The target was a bacterial acyl-CoA thioesterase.

Target sequence: MTEMVLPNDANIHGSVLGGRVMHLVDICGAIAANRHSGSGVVTAAVDEIEFLHPVPVGHLLLLRGSVNFASRTSMEVGVKVWSENPRTGERLHTSSAYLTFVAVDREGNPVPVPPALAETEDERRRYAGAEERRALRLRNREQKKARRAAAEKGRR

Starting minibinder sequence: GDVPVFIVGITVDNKDSEKDEKYYVLELYKDEETDEYYIETKEMTEEEYEKEYEKVKEELIKLN

Predicted structure:
Amino acid sequence: MTEMVLPNDANIHGSVLGGRVMHLVDICGAIAANRHSGSGVVTAAVDEIEFLHPVPVGHLLLLRGSVNFASRTSMEVGVKVWSENPRTGERLHTSSAYLTFVAVDREGNPVPVPPALAETEDERRRYAGAEERRALRLRNREQKKARRAAAEKGRR
Amino acid sequence: GDVPVFIVGITVDNKDSEKDEKYYVLELYKDEETDEYYIETKEMTEEEYEKEYEKVKEELIKLN
Repeated sequence: MTEMVLPNDANIHGSVLGGRVMHLVDICGAIAANRHSGSGVVTAAVDEIEFLHPVPVGHLLLLRGSVNFASRTSMEVGVKVWSENPRTGERLHTSSAYLTFVAVDREGNPVPVPPALAETEDERRRYAGAEERRALRLRNREQKKARRAAAEKGRR
Repeated sequence: GDVPVFIVGITVDNKDSEKDEKYYVLELYKDEETDEYYIETKEMTEEEYEKEYEKVKEELIKLN
């Protein structure tokens, strides 16, 4: 079961600390996508997750989600994760992730989302990066489809 | 067997607000019958979030 809904409707299976971070990243991303779209969302893709540092036992986790890019019914959300040492207050950037969400109605049908406006240079950079990640994902999907079609027809 | 309460701070940038970041606290529960975890989220004001954040820090220090 891999579907994610609004956090108040979600079930998450707790596991080893690394697995917990992944689930929290998805929840954070879903909240950001929900606020942007005004509708329910489902996770359509998880881009590469970069683990920069392990999360020590006994630290607090802080996550920040931002919508980087939107197409007609989908959005990319960037999520950053920090740990904080409760004794010292030291924060360490431990992970970054990019996720794609699709806005859906109560029946699960895709619905339109507002555009993600990129007005500052930093926002434009994040937008361009998201466009590139989406283009790569779609290209890989088309290549897989072409290989399957060739195998089925015996084309060589 | 008890369902643990786990608190995680989440902020989400709200582009339609100047500096109005939204703050969320996640509480983690364990369903005793399925042995699965589920999360309930609560949106908070910044002041409420800071209070809960400090409370969790104090408890973590005691455990370690």

Binding was never measured; every structure and outcome here is a computed prediction.

Once Ile10Phe + Ile39Val was made, the binder was predicted to grip the target about as tightly as its parent, the starting design. Both strand positions stayed hydrophobic, and neither design had a reliable placement on the target, so there were no contacts to compare.

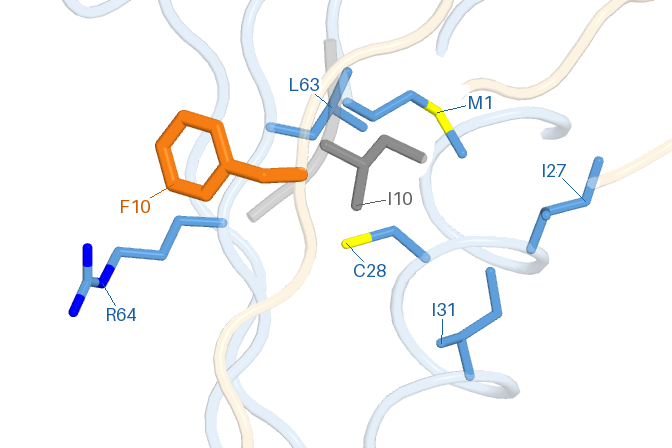
Ile10Phe near target Ile27, Cys28 and Ile31, with the old side chain gray, the new one orange and target residues blue. These views use one predicted model apiece and draw its polar contacts as dashes; the discussion ignores those that don't recur across predictions.

The Leu28Met + Tyr53Phe form was modelled to hold on about as well as the parent. It put a more flexible side chain in the binder's second strand and removed a hydroxyl from its helix, but its position remained uncertain.

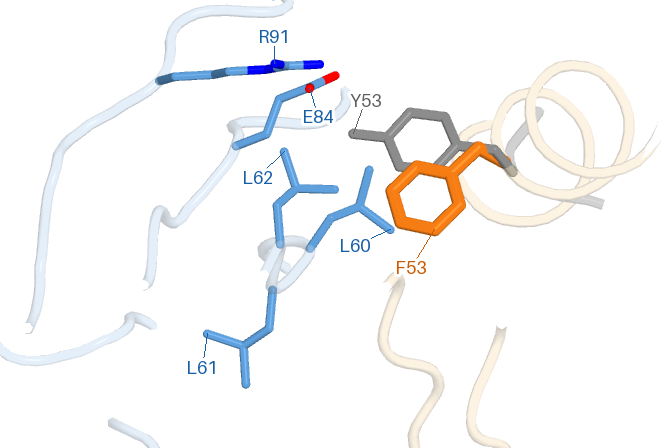
Tyr53Phe near target Leu60, Leu62, Glu84 and Arg91.

For predicted binding, Val8Ile + Glu36Phe was neutral. Adding hydrophobic bulk to the first and third strands did not settle the binder onto the target.

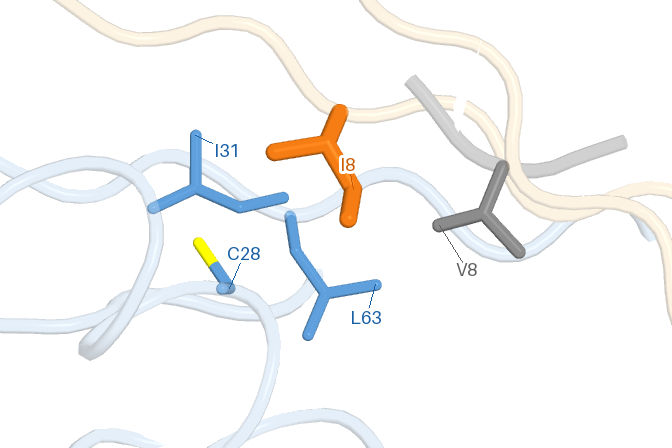
Val8Ile near target Cys28, Ile31 and Leu63, with the old binder laid onto the new pose.

Taken as a pair, Gly9Asp + Asp16Asn appeared binding-neutral in the model. The first strand gained a negative charge and a loop lost one, and still no dependable pose emerged.

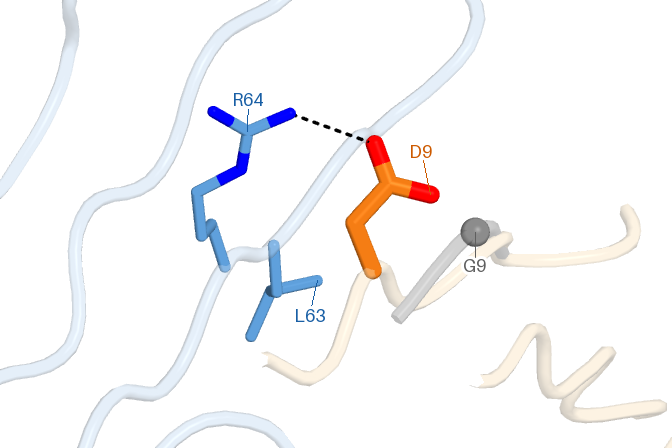
Gly9Asp near target Leu63 and Arg64, with the old binder overlaid on the new pose.

With Val12Ile, the expected grip was about the same as the parent's. One extra methyl group in the first strand was not enough to define an interface.

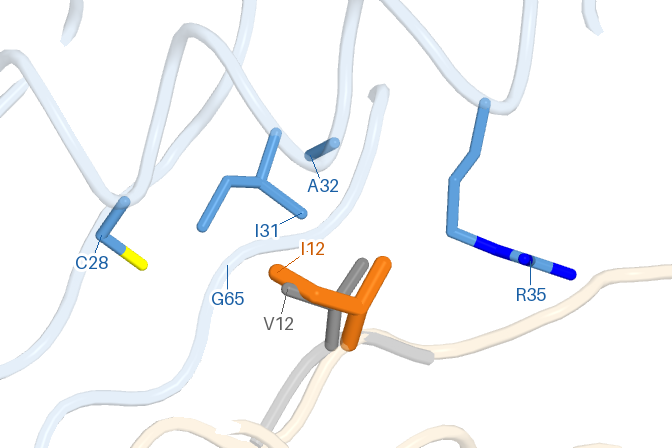
Val12Ile near target Ile31, Ala32 and Gly65.

The Asp35Glu + Glu36Lys mutant was predicted to bind about as tightly as the parent. Lengthening one acid in the third strand and reversing its neighbor's charge left the docking unresolved.

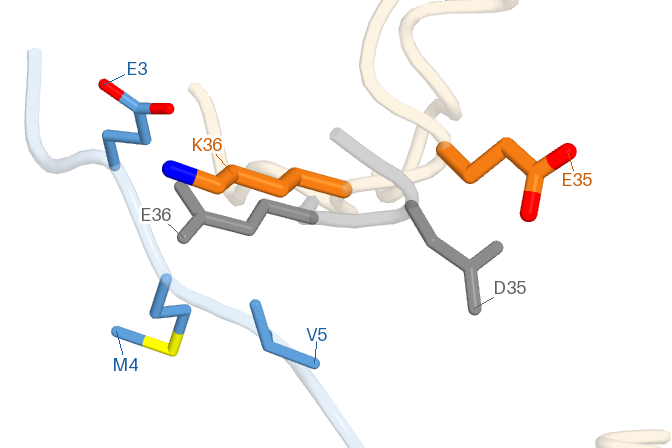
Asp35Glu + Glu36Lys near target Glu3, Met4 and Val5, with the old binder overlaid on the new pose.

For computed binding, Lys22Arg + Leu60Ala made little difference. The second strand kept its positive charge and the helix lost hydrophobic bulk, again without a trustworthy pose.

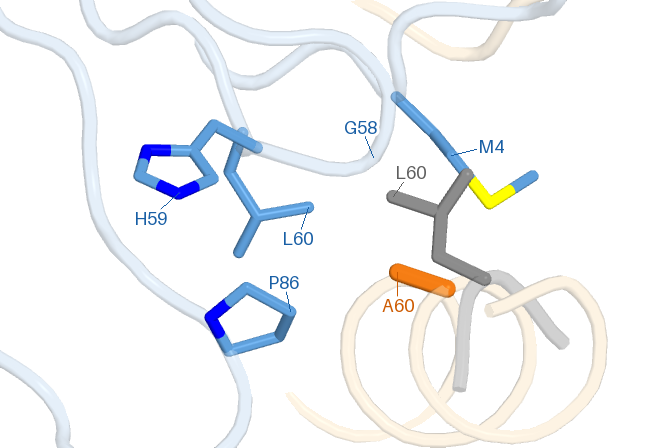
Binder Leu60Ala near target Met4, Leu60 and Pro86.

Together, Ile10Tyr + Tyr24Asp appeared to disfavor binding in the prediction. The first strand gained an aromatic ring, while the second traded one for an acid. Neither mutant nor parent docked convincingly, so contacts could not explain the drop, and the starting design remained the parent.

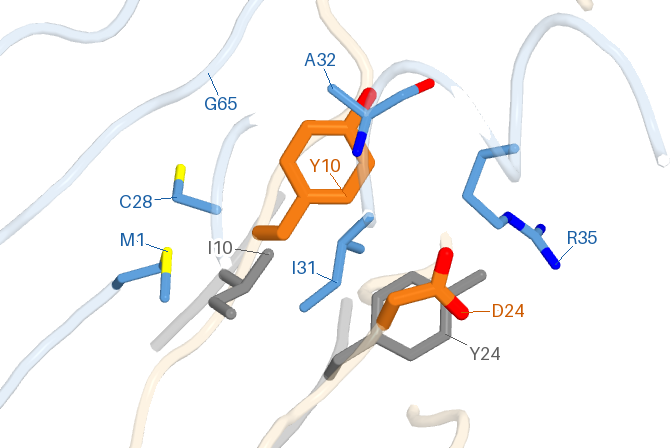
Ile10Tyr + Tyr24Asp near target Cys28, Ile31 and Arg35, with the old binder overlaid on the new pose.

Once Gly9Met was made, the binder was predicted to grip more tightly than the parent, and a well-defined pose appeared. Met9, in the first strand, lay against target Leu60 and Leu62, and its backbone hydrogen-bonded to the backbones of target Leu61 and Leu63, pairing strand with strand. Glycine is flexible and a poor strand former, so methionine probably steadied the strand while covering the leucines. Aspartate, tried here earlier, offered no such nonpolar surface. This mutant became the parent.

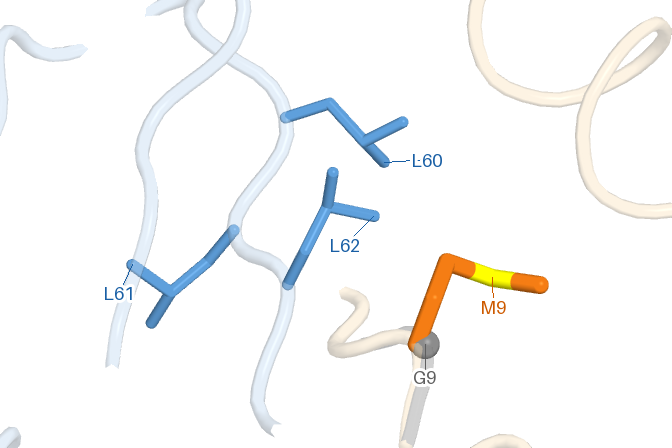
Gly9Met near target Leu60, Leu61 and Leu62.

The Tyr24Gln + Tyr53Gln form was modelled to grip less tightly, and the pose became uncertain again. In the parent, binder Tyr24 had rested on target Ile31. Tyr53, on the binder's helix, had packed against target Leu60, Leu62 and Glu84 and hydrogen-bonded to Glu84 and Arg91. Glutamine can form hydrogen bonds but lacks a broad ring for covering hydrophobic residues. That may explain the loss, though the blame could not be divided between the swaps.

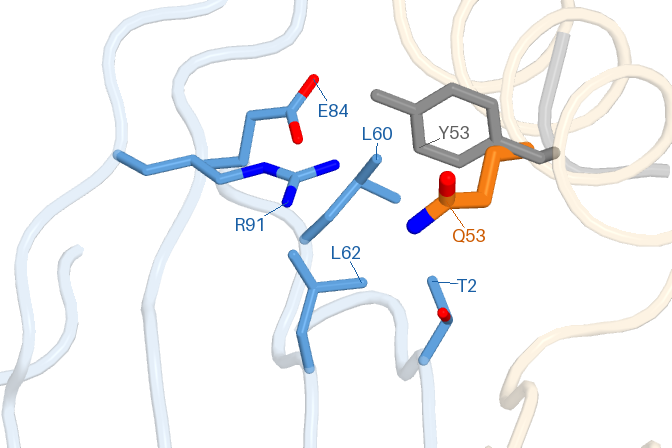
Tyr53Gln near target Leu60, Leu62, Glu84 and Arg91.

For predicted binding, Asn14Asp + Lys22Arg was strongly beneficial. Binder Asn14, in a loop, had only grazed target Arg35, whereas Asp14 formed a salt bridge with it. Arg22, like the lysine before it, lay against Arg35 despite their shared charge. Elsewhere, binder Lys15 gained a hydrogen bond to the backbone of target Leu117, and binder Ile39 came to rest on target Ile27. The salt bridge was a plausible source of the gain, but Asn14Asp was never tested alone. Both swaps were carried into the new parent.

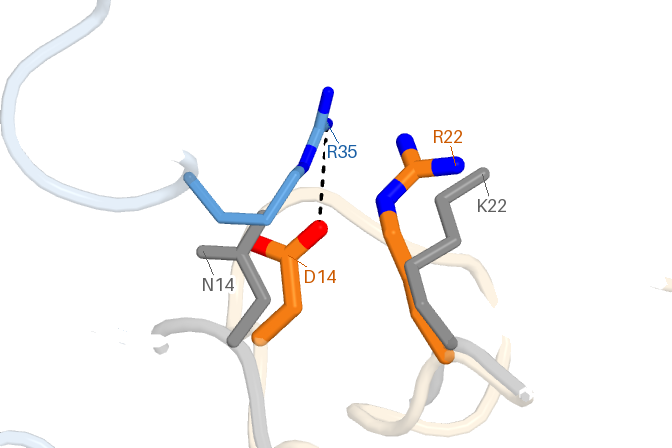
Asn14Asp + Lys22Arg near target Arg35.

Taken on its own, Tyr24Ser appeared to disfavor binding strongly in the model. The small serine hardly reached target Ile31, which the tyrosine had covered. The pose moved, and binder Glu21, Leu26 and Leu28 lost their respective contacts with target Arg64, Leu24 and Arg20. The ring seemed to help position the whole second strand, and the parent was kept.

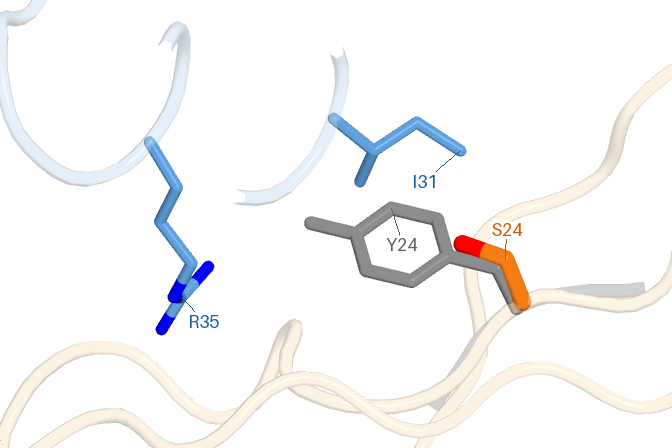
Tyr24Ser near target Ile31 and Arg35.

With Leu28Tyr + Ile39Val, the binder was expected to grip about as tightly as the parent. Binder residue 28 moved from target Arg20 to His23, and the shorter Val39 lost steady contact with target Ile27. As the pose adjusted, binder Leu60 met target Met4, while binder Leu26 and Tyr53 left target Leu24 and Leu62. Gains and losses may have roughly cancelled, and neither swap was retained.

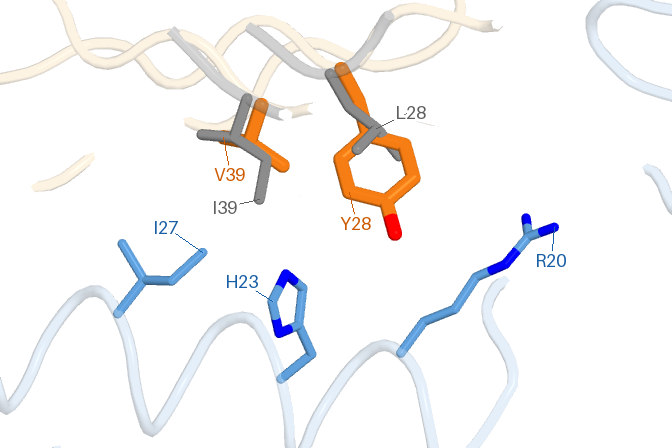
Leu28Tyr + Ile39Val near target Arg20, His23 and Ile27.

The Pro4Tyr + Glu21Trp form was predicted to grip far less tightly. In the binder's opening loop, Pro4 had just brushed target Leu6, and Tyr4 packed against target Val5. Trp21 still lay on target Arg64 but could not form the glutamate's salt bridge. The binder shifted, its Thr11 and Asp13 also lost Arg64, and its Leu26 left target Leu24. Losing the charge pairing probably hurt, although replacing the rigid proline could have contributed.

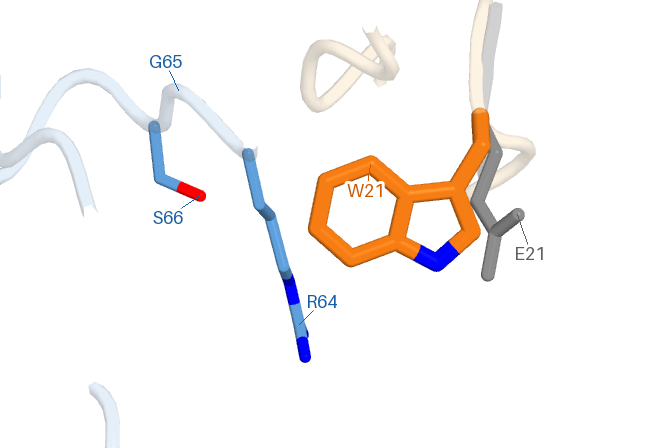
Glu21Trp near target Arg64, Gly65 and Ser66.

For modelled binding, Tyr24Gln alone was highly detrimental. Gln24 still touched target Ile31, yet the pose changed. Binder Val12, Lys15 and Leu28 picked up target Arg35, Leu117 and Leu6, respectively, while binder Phe6 and Leu26 lost target Leu24, and Thr11 lost target Arg64. Simply reaching Ile31 was apparently not enough. Together with the serine and aspartate mutants, this suggested that the position needed a large, mostly nonpolar surface.

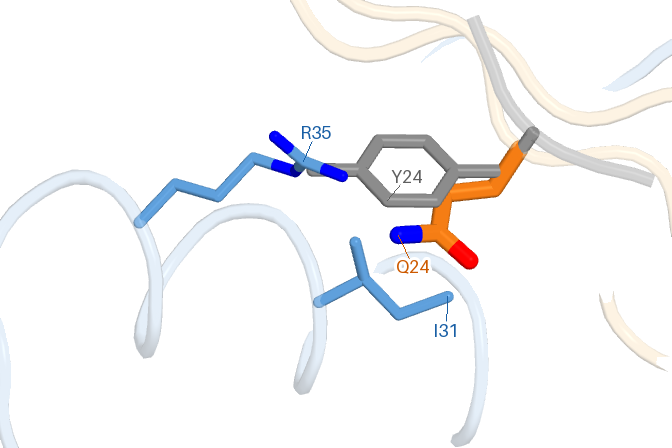
Tyr24Gln near target Ile31 and Arg35.

In combination, Met9Gln + Glu21Met appeared to weaken predicted binding greatly, and no reliable pose remained. Glutamine is close to methionine in size, but it brought a polar amide to the position that had covered target Leu60 and Leu62. Met21 had no charge to pair with target Arg64. Either change could have unseated the binder, and the parent stayed as it was.

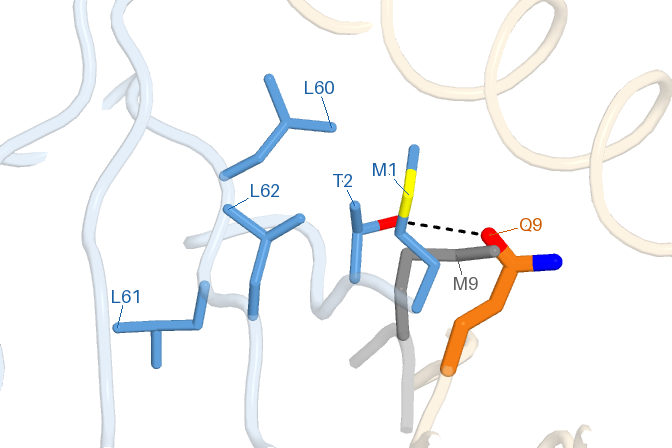
Met9Gln near target Leu60, Leu61 and Leu62.

Once Phe6Gln + Val12Ile was made, the binder was predicted to grip more tightly than the parent. In the first strand, Gln6 kept the phenylalanine's contact with target Leu61 but gave up target Leu24. Ile12 retained the valine's packing on target Ile31 and Ala32 and also reached Gly65. Binder Val3 and Pro4 settled against target Glu3, and Pro4 gained a backbone hydrogen bond with target Val5. Fuller packing at position 12 or a better-seated opening loop could explain the gain. Val12Ile had been tested alone only in a parent with no defined pose, so neither swap could take sole credit. Both were kept.

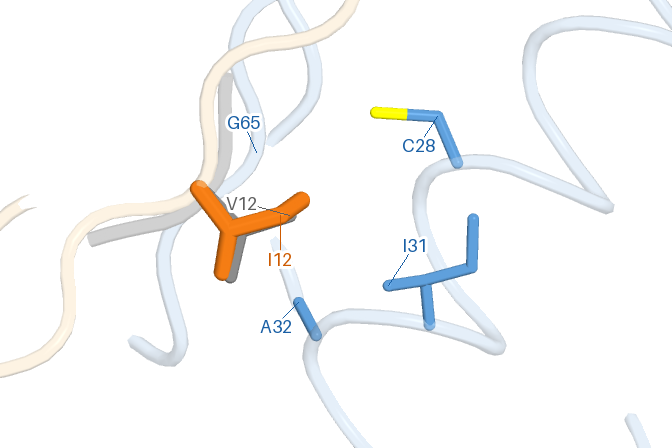
Val12Ile near target Cys28, Ile31, Ala32 and Gly65.

The best design overall carried Phe6Gln + Gly9Met + Val12Ile + Asn14Asp + Lys22Arg. It had a confidently modelled interface and was predicted to bind far better than the starting design.

Final sequence: GDVPVQIVMITIDDKDSEKDERYYVLELYKDEETDEYYIETKEMTEEEYEKEYEKVKEELIKLN

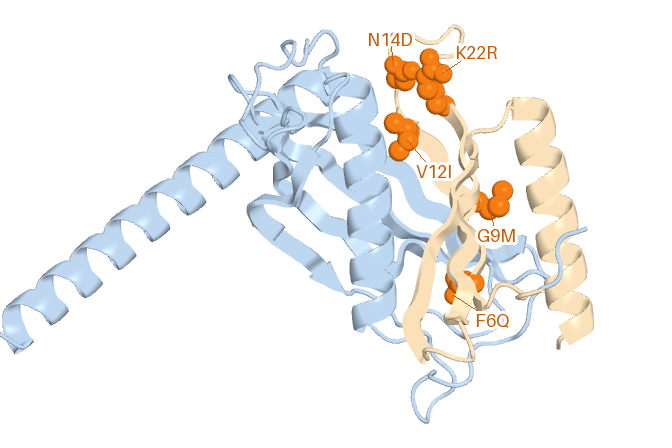
The final complex, with the target pale blue, the binder pale orange and the side chains that differ from the start as orange spheres.

Overall, the predictions favored a binder that paired its first strand with target Leu61, Leu63 and Gly65, through the backbones of binder residues 9, 11 and 13. Position 9 did best with hydrophobic methionine, beside target Leu62. Nonpolar side chains at binder positions 8, 10, 12, 26 and 39, along with tyrosine at 24, covered the target helix that carries Leu24, Ile27, Cys28, Ile31 and Ala32. From the binder's helix, Tyr53 and its hydrophobic neighbors covered target Leu60, Leu62 and Pro86.

Around this core, the favored designs matched the target's charges, with binder Asp13 and Glu21 facing target Arg64 and, in the final model, binder Lys15 facing target Glu119 and Glu123. Asp14 arrived with a large predicted gain, although its salt bridge to target Arg35 was not among the final contacts. The predictions argued against glycine or polar residues at position 9 and against small or polar replacements for Tyr24. Less firmly, since these swaps came only in pairs, they also argued against removing the acid at position 21 or replacing Tyr53 with glutamine.